Mutating an antibody Fv against a RelE/StbE family toxin

A helical tyrosine stood out at one side of the binding site, where it offered the starting antibody both a ring to pack against and a partner for hydrogen bonding. It belonged to the target, a bacterial addiction module toxin of the RelE/StbE family. Every structure and every effect on binding described here was computed, and none was measured.

Target sequence: MRTIEYTTQFKRDYKREIKGKYKAVFSNLFIEIIDTLARDEPLAAKHRDHALSNNWQDHRDCHIKPDLVLIYRKPDRQTLQLVRLGSHSELSL

Starting Fv: VH: QVQLVQSGAEVKKPGASVKVSCKASGYTYPLSSDNWVRQAPGQGLEWMGEIRALFGDIYYDEKFQGRVTMTRDTSISTAYMELSRLRSDDTAVYYCARLVYSLGRSKLYWGQGTTVTVSS VL: DIQMTQSPSFLSASVGDRVTITCRASQSDSDNFAWYQQKPEKAPKRLIYKASTLDSGVPSRFSGSGSGTEFTLTISSLQPEDFATYYCQQYSLGSVTFGQGTKLEIK

The predicted pose of the binder on its target:
Amino acid sequence: MRTIEYTTQFKRDYKREIKGKYKAVFSNLFIEIIDTLARDEPLAAKHRDHALSNNWQDHRDCHIKPDLVLIYRKPDRQTLQLVRLGSHSELSL
Amino acid sequence: QVQLVQSGAEVKKPGASVKVSCKASGYTYPLSSDNWVRQAPGQGLEWMGEIRALFGDIYYDEKFQGRVTMTRDTSISTAYMELSRLRSDDTAVYYCARLVYSLGRSKLYWGQGTTVTVSS
Amino acid sequence: DIQMTQSPSFLSASVGDRVTITCRASQSDSDNFAWYQQKPEKAPKRLIYKASTLDSGVPSRFSGSGSGTEFTLTISSLQPEDFATYYCQQYSLGSVTFGQGTKLEIK
């Protein structure tokens, strides 16, 4: 199981989202996705996990909900880094 | 497997504070939260608050806001709940409960309970 | 604040009976709903979470159902060890509420 890290911006994103319309997600689904990623298990197809390119080289995007996006990376074999969290609009996607 | 062992019974005067500890043994998961629940004699369960391990965010029920403080010391796998300005209606059994997430399921572990008696 | 109304408050039943306990939330929320069993002088034990998911080691005679504002715990064939107090719970980030309890006694 990977060590879980997060960026300063992720923590700000998290604090915003736990007060937003997806508050209920953070009781279960959010943690389940983080656990799955940290164990290198595949996410269900509905989460649309995929690699990003260009400015987001070495980053991945998955959908916790259709408009709740997690941007993350695995910079080495032992690390899961949580980078951004928010809507497509919030993240300028 | 996780076992939670709480500190012993306490007798307090009104206006005092109490600090209950909850020490975990066994394997510790990074995706966990510590919850505190109390039960007055002959009464139902009352949630007091939680502290989440991943980001350290803390939530208190409105009834206890301003009187309760929840902390963790990860170096000794121990959670703490402190309740201040005690009143006789704070007499209860105080439980810690650890929720652990793994592979789409959760496990809930309970401490044995700590009796706190508030009397003059 | 979310209020939980549990019914009945008291239930008398015989071994082998089918028992249902209902819980109504004042507001609709997600399926973040659980059922607990508690025996005298013991910590509570979770039976059901996510409205209908049976917790590990819980007998299959227990089941949960419901959505929105109304949730039900069913015991399909009551056993002697099932006489206890039952609590419903609605949970979300930073907000957890228990029902008042249902005391299930032997007839």

Residues are numbered sequentially along each chain, not by an antibody scheme. At the start, heavy L31 lay on target M1, I4, I31, I34 and D35, and heavy F55 met the aromatic target residues Y6, F10 and Y14. That Y14, the tyrosine above, also hydrogen bonded to heavy D57, while light K50 formed a salt bridge with target E32. Each mutant was built from and compared with the parent sequence, meaning the best design up to that point.

Following heavy K107L, predicted binding to the target was reduced. Neither lysine nor leucine at this CDR-H3 position made lasting contact, but the loop's other interactions changed. Heavy Y101 lost its hydrogen bond to the target S27 backbone, and heavy L103 lost its hold on target D35 and R39. New hydrogen bonds from heavy R52 and R105 apparently did not compensate, and the mutation was dropped.

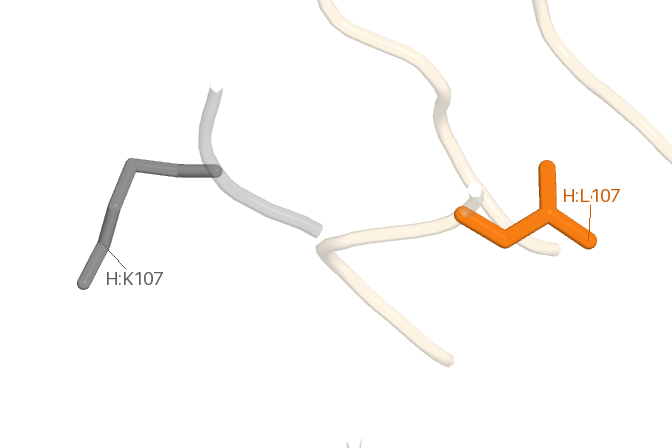
Heavy K107L is shown with the old binder laid onto the new pose, the old side chain gray and the new one orange, and no target residue (otherwise blue) near enough to draw. Each close-up shows one of several predicted models, with close polar atoms joined by dashes; the text goes by what most predictions agree on, which may be fewer bonds.

The predicted outcome of light S30Y was no real change in binding. The CDR-L1 serine had only grazed target A24, whereas the tyrosine rested against it. An alanine offers a ring little surface, which may explain why the added contact brought no benefit. The serine stayed.

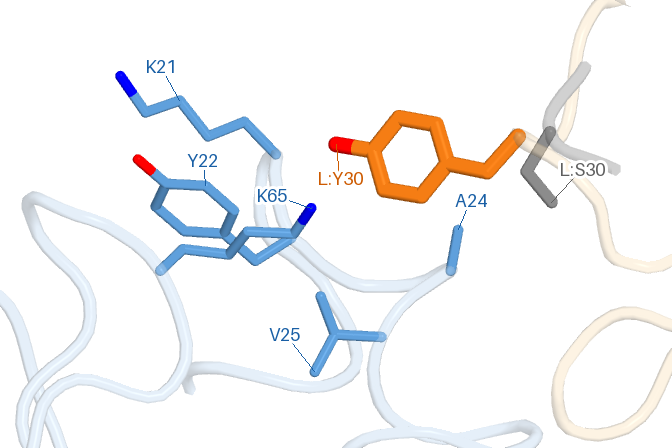
Light S30Y is shown with target K21, Y22, A24, V25 and K65.

The heavy D57F mutant, set against the parent sequence, was modelled as an equivalent binder. This CDR-H2 position gave up its hydrogen bond to target Y14, kept its packing there and reached target K11. Nonpolar contact seemed to replace the polar one at about equal value, and the aspartate was retained.

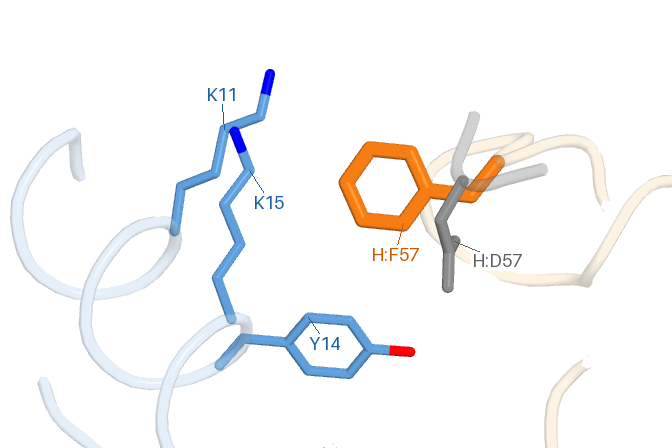
Heavy D57F is shown with target K11, Y14 and K15.

Following heavy L31I, computed binding was essentially unaltered. The CDR-H1 isoleucine still touched target M1, I4 and D35 but no longer reached target I31 or I34, while heavy F55 picked up target L82. This largely hydrophobic patch appeared to accept either isomer, and leucine remained.

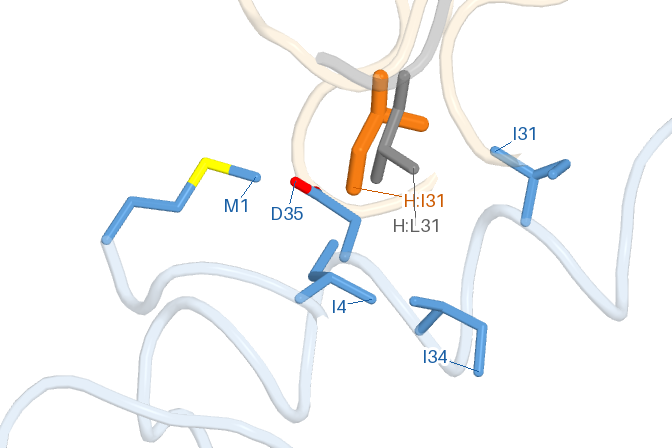
Heavy L31I is shown with target M1, I4, I31, I34 and D35.

The outcome of heavy Y101L was no appreciable change in predicted binding. The CDR-H3 tyrosine had leaned on target I31 and hydrogen bonded to the target S27 backbone. Leucine lost the bond, kept target I31 and added packing against target N28, suggesting that the hydroxyl was dispensable. The parent sequence was unchanged.

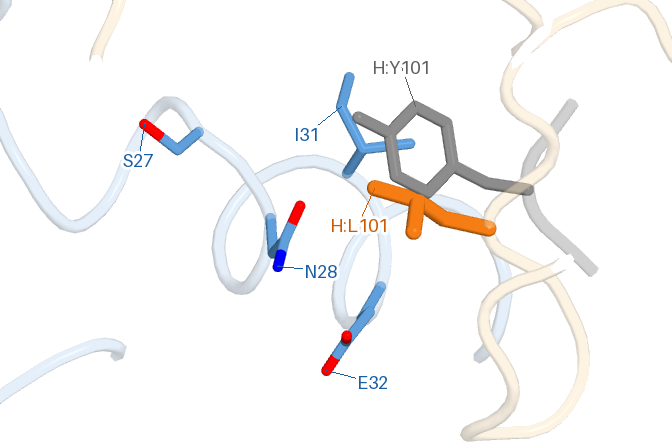
Heavy Y101L is shown with target S27, N28, I31 and E32.

The light L93M mutant was predicted to bind about as well as the parent sequence. Like leucine, the CDR-L3 methionine touched target I18 and bonded through its backbone to target S27. Its flexible side chain also reached target F26, to no evident advantage, so it was not carried forward.

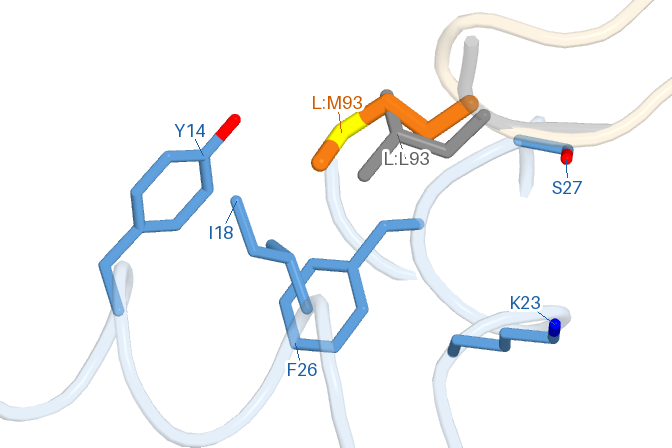
Light L93M is shown with target Y14, I18, K23, F26 and S27.

Following light N32Y, predicted binding was enhanced. The CDR-L1 asparagine had merely brushed target A24, S27 and N28, but the tyrosine settled against target S27 and N28. Its larger ring probably filled space that asparagine left open. The gain came even though heavy Y101 lost its bond to the target S27 backbone and light L93 left target I18. This mutant became the parent sequence.

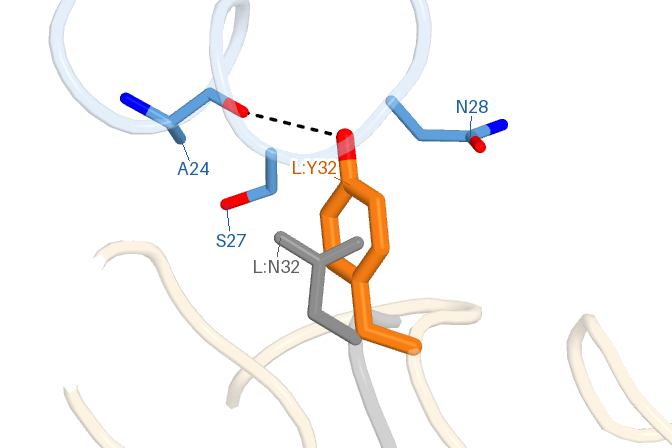
Light N32Y is shown with target A24, S27 and N28.

The outcome of heavy Y101V was a gain in computed binding. In this parent sequence, the tyrosine lay against target I31 and made a backbone hydrogen bond to target R39. Valine gave up that bond and packed against target I31 and D35, while heavy L31 slipped off target M1. A compact, branched side chain may have fitted this helix face more easily than a long aromatic one. The mutation was kept alongside light N32Y.

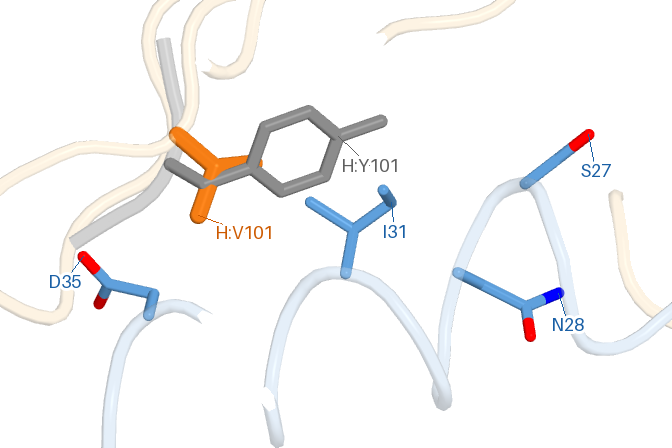
Heavy Y101V is shown with target S27, N28, I31 and D35.

The heavy S32T mutant, compared with the new parent sequence, was an equivalent binder in the prediction. Neither residue at this CDR-H1 position engaged the target consistently, so the extra methyl group presumably had nothing to meet. It was not adopted.

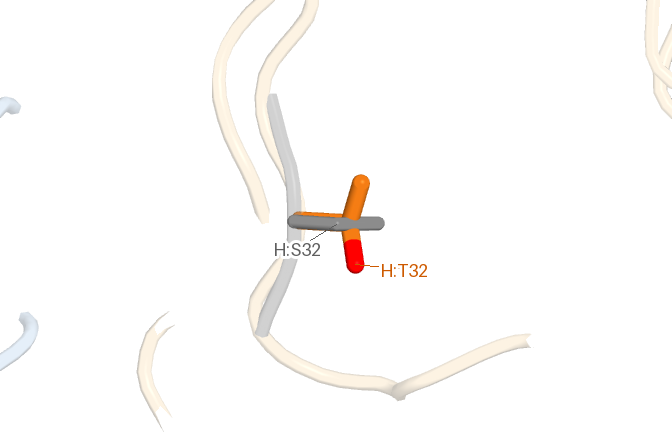
Heavy S32T is shown with no target residue close enough to draw.

Following heavy V100D+G104K, modelled binding was enhanced. Heavy position 100 had no persistent target contact before or after, and heavy K104 lost the backbone hydrogen bond that glycine had made to target D35. Elsewhere, heavy Y29 gained a hydrogen bond to target D35, and heavy P30 and L31 closed onto target M1. Heavy V101 and L103 meanwhile let go of target D35, and light K50 lost its packing against target E32.

Because neither new residue held the target, the benefit may have come from a reshaped CDR-H3 that let CDR-H1 seat better. Neither mutation could be credited alone, and both entered the parent sequence.

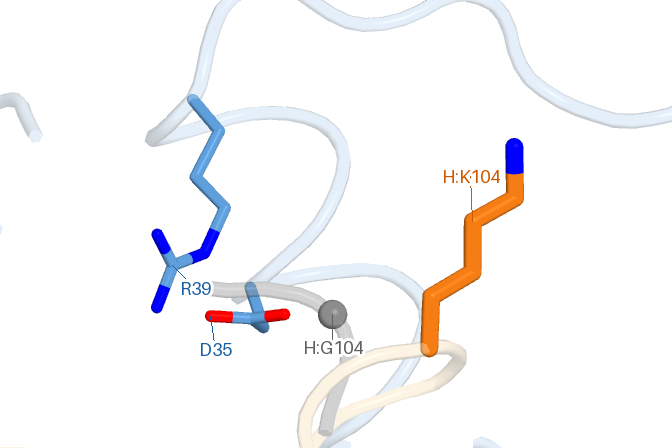
Heavy G104K is shown with target D35 and R39.

The outcome of heavy D57N + light G94N was a large loss of predicted binding. Heavy D57 had bonded to and packed against target Y14, while light G94 had only skimmed target A24. The mutant could not be placed reliably on the target, so its contacts offered no explanation. Losing the aspartate's charge or the glycine's backbone freedom in CDR-L3 might have mattered, although an earlier parent sequence had tolerated the uncharged heavy D57F. Both mutations were discarded.

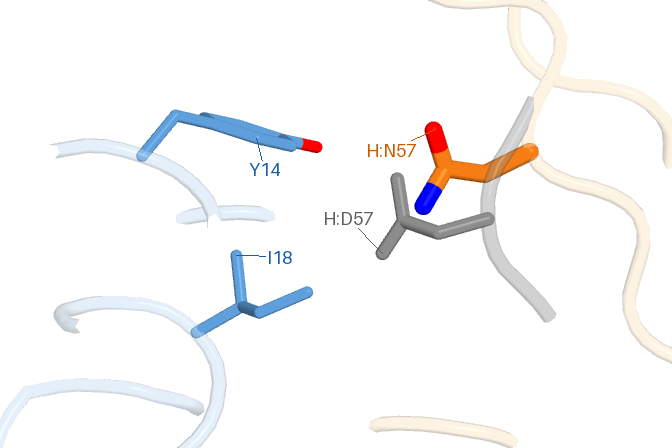
Heavy D57N is shown with target Y14 and I18.

The heavy V101L + light Y32N mutant, set against the parent sequence, was predicted to be a weaker binder. Leucine kept the valine's contact with target I31. Light Y32, however, had by now come to lie across target N28, L29 and E32, hydrogen bonding to target E32 and the target L29 backbone, and asparagine managed only a hydrogen bond to target N28. The Fv shifted, and heavy E50 and R52 lost their bonds to target S27. The missing ring was a plausible cause, though this pair could not establish it. Neither mutation was kept.

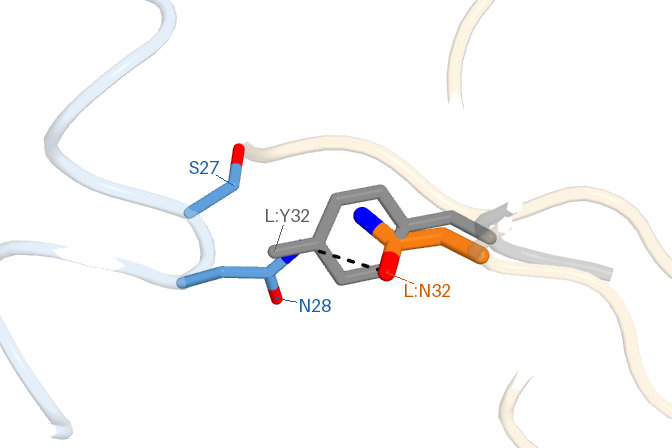
Light Y32N is shown with target S27 and N28, the old binder laid onto the new pose.

Following heavy L54D+D57I, computed binding was sharply reduced. In the parent sequence, heavy L54 rested on target F30 and I31, and heavy D57 bonded to target Y14. The pair thus put a charge beside hydrophobic residues and removed a polar partner from the tyrosine. No dependable model of the complex emerged to show which mattered more, and the parent sequence stood.

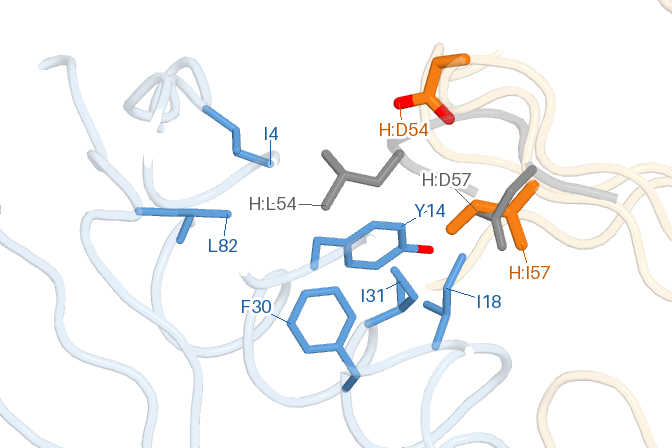
Heavy L54D+D57I is shown laid onto the earlier design's pose, with target I4, Y14, I18, F30, I31 and L82.

The outcome of heavy L54D alone was a large loss of predicted binding. The CDR-H2 aspartate left target F30 and scarcely reached target I31. Heavy A53 also came away from target I31, and heavy E50 and R52 lost their bonds to target S27, although heavy F55 gained contact with target F30. Burying a carboxylate against nonpolar side chains is costly, which probably explained the result. This mutation was rejected, and it was sufficient to produce a loss like that of the preceding pair.

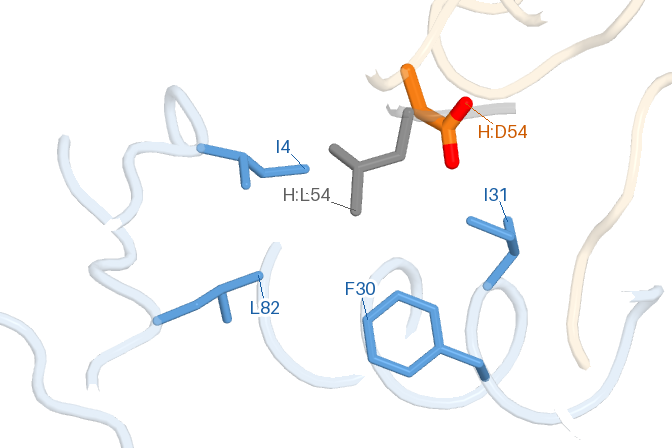
Heavy L54D is shown with target I4, F30, I31 and L82.

The light Y32N mutant was modelled as a much weaker binder than the parent sequence. A hydrogen bond to target S27 replaced all of the tyrosine's interactions with target N28, L29 and E32. Light Y91 lost its backbone bond to target N28, heavy E50 released target S27, and heavy R52 switched to the nearby target backbone. The tyrosine therefore seemed to steady its neighbours as well as making contacts of its own, and it was retained. Since this reversion had cost less when paired with heavy V101L, the leucine was unlikely to have caused that earlier loss.

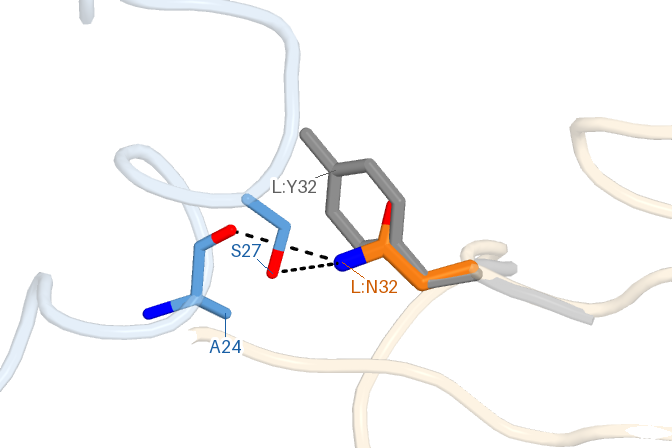
Light Y32N is shown with target A24 and S27, the old binder laid onto the new pose.

Following heavy Y59H, expected binding was about the same. The CDR-H2 tyrosine had no regular contact with the target, and histidine made only a glancing one with target S27. The position appeared peripheral, and the tyrosine stayed.

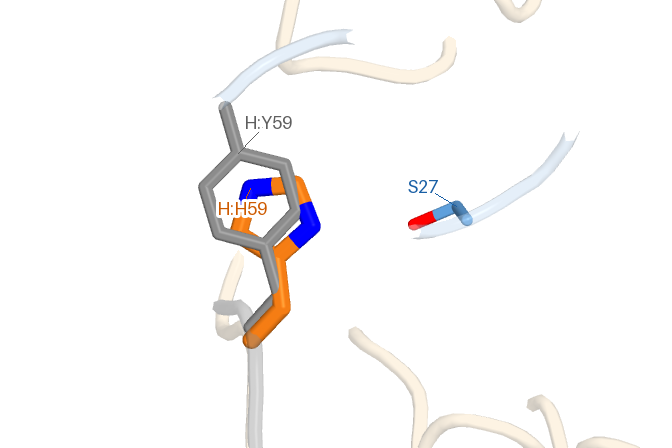
Heavy Y59H is shown with target S27.

The outcome of heavy V101G was a steep loss of computed binding. With the side chain gone, its contact with target I31 vanished and the Fv moved. Heavy S102 and L103 found new contacts with target E32 and N28, respectively, but heavy A53 left target I31, and heavy E50 and R52 lost their bonds to target S27. Glycine probably both removed a hydrophobic support and loosened CDR-H3. Valine was kept.

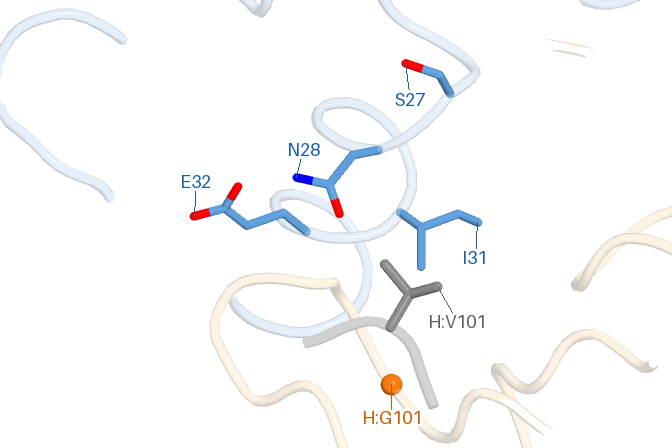
Heavy V101G is shown with target S27, N28, I31 and E32.

The heavy V101Y + light Y32N mutant, set against the parent sequence, was predicted to be a far weaker binder. Heavy Y101 still touched target I31, while light N32 exchanged the tyrosine's broad contact for hydrogen bonds to target N28 and the target A24 backbone. Heavy E50 and R52 again lost their bonds to target S27. Light Y32N alone had already caused a large loss, so the share due to heavy V101Y was unclear. Neither reversion was adopted.

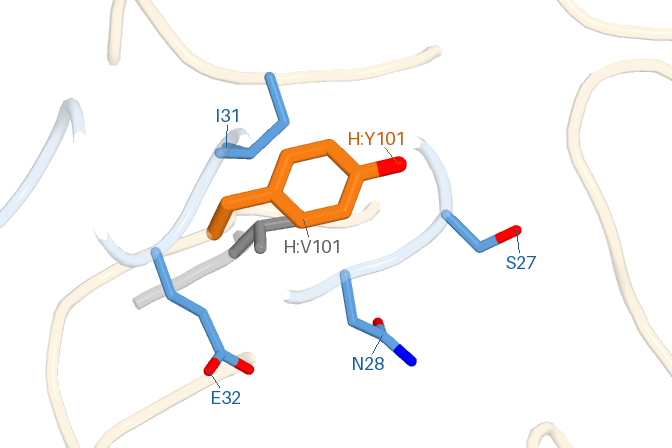
Heavy V101Y is shown with target S27, N28, I31 and E32.

The best design overall carried heavy V100D+Y101V+G104K and light N32Y. It was predicted to bind far better than the starting Fv, and its interface was modelled with confidence.

Final Fv: VH: QVQLVQSGAEVKKPGASVKVSCKASGYTYPLSSDNWVRQAPGQGLEWMGEIRALFGDIYYDEKFQGRVTMTRDTSISTAYMELSRLRSDDTAVYYCARLDVSLKRSKLYWGQGTTVTVSS VL: DIQMTQSPSFLSASVGDRVTITCRASQSDSDYFAWYQQKPEKAPKRLIYKASTLDSGVPSRFSGSGSGTEFTLTISSLQPEDFATYYCQQYSLGSVTFGQGTKLEIK

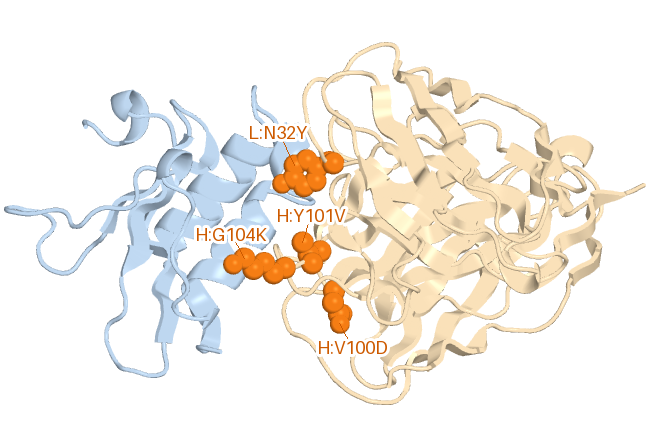
The whole final complex is shown with the target pale blue, the binder pale orange and the side chains that differ from the start as orange spheres.

For this target, the predictions favored hydrophobic cover around target I31, supplied by heavy L31, A53, L54 and V101, with the aromatic heavy F55 against target Y6, F10 and Y14. Heavy position 31 accepted leucine or isoleucine, and heavy position 101 was well served by a compact aliphatic side chain. At light position 32, they favored tyrosine, which could both pack and hydrogen bond along target N28, L29 and E32. Polar contacts surrounded these positions in the final model: heavy E50 and R52 with target S27, heavy Y29 and S102 with target D35, and salt bridges from light K50 to target E32 and from heavy R105 to target E41. The heavy V100D+G104K pair was also favored, apparently through an indirect effect.

The changes to avoid, by the same predictions, were an aspartate at heavy position 54, a glycine at heavy position 101, an asparagine at light position 32 and the combination heavy D57N + light G94N. Extra contact at the rim, as at light positions 30 and 93, made little predicted difference.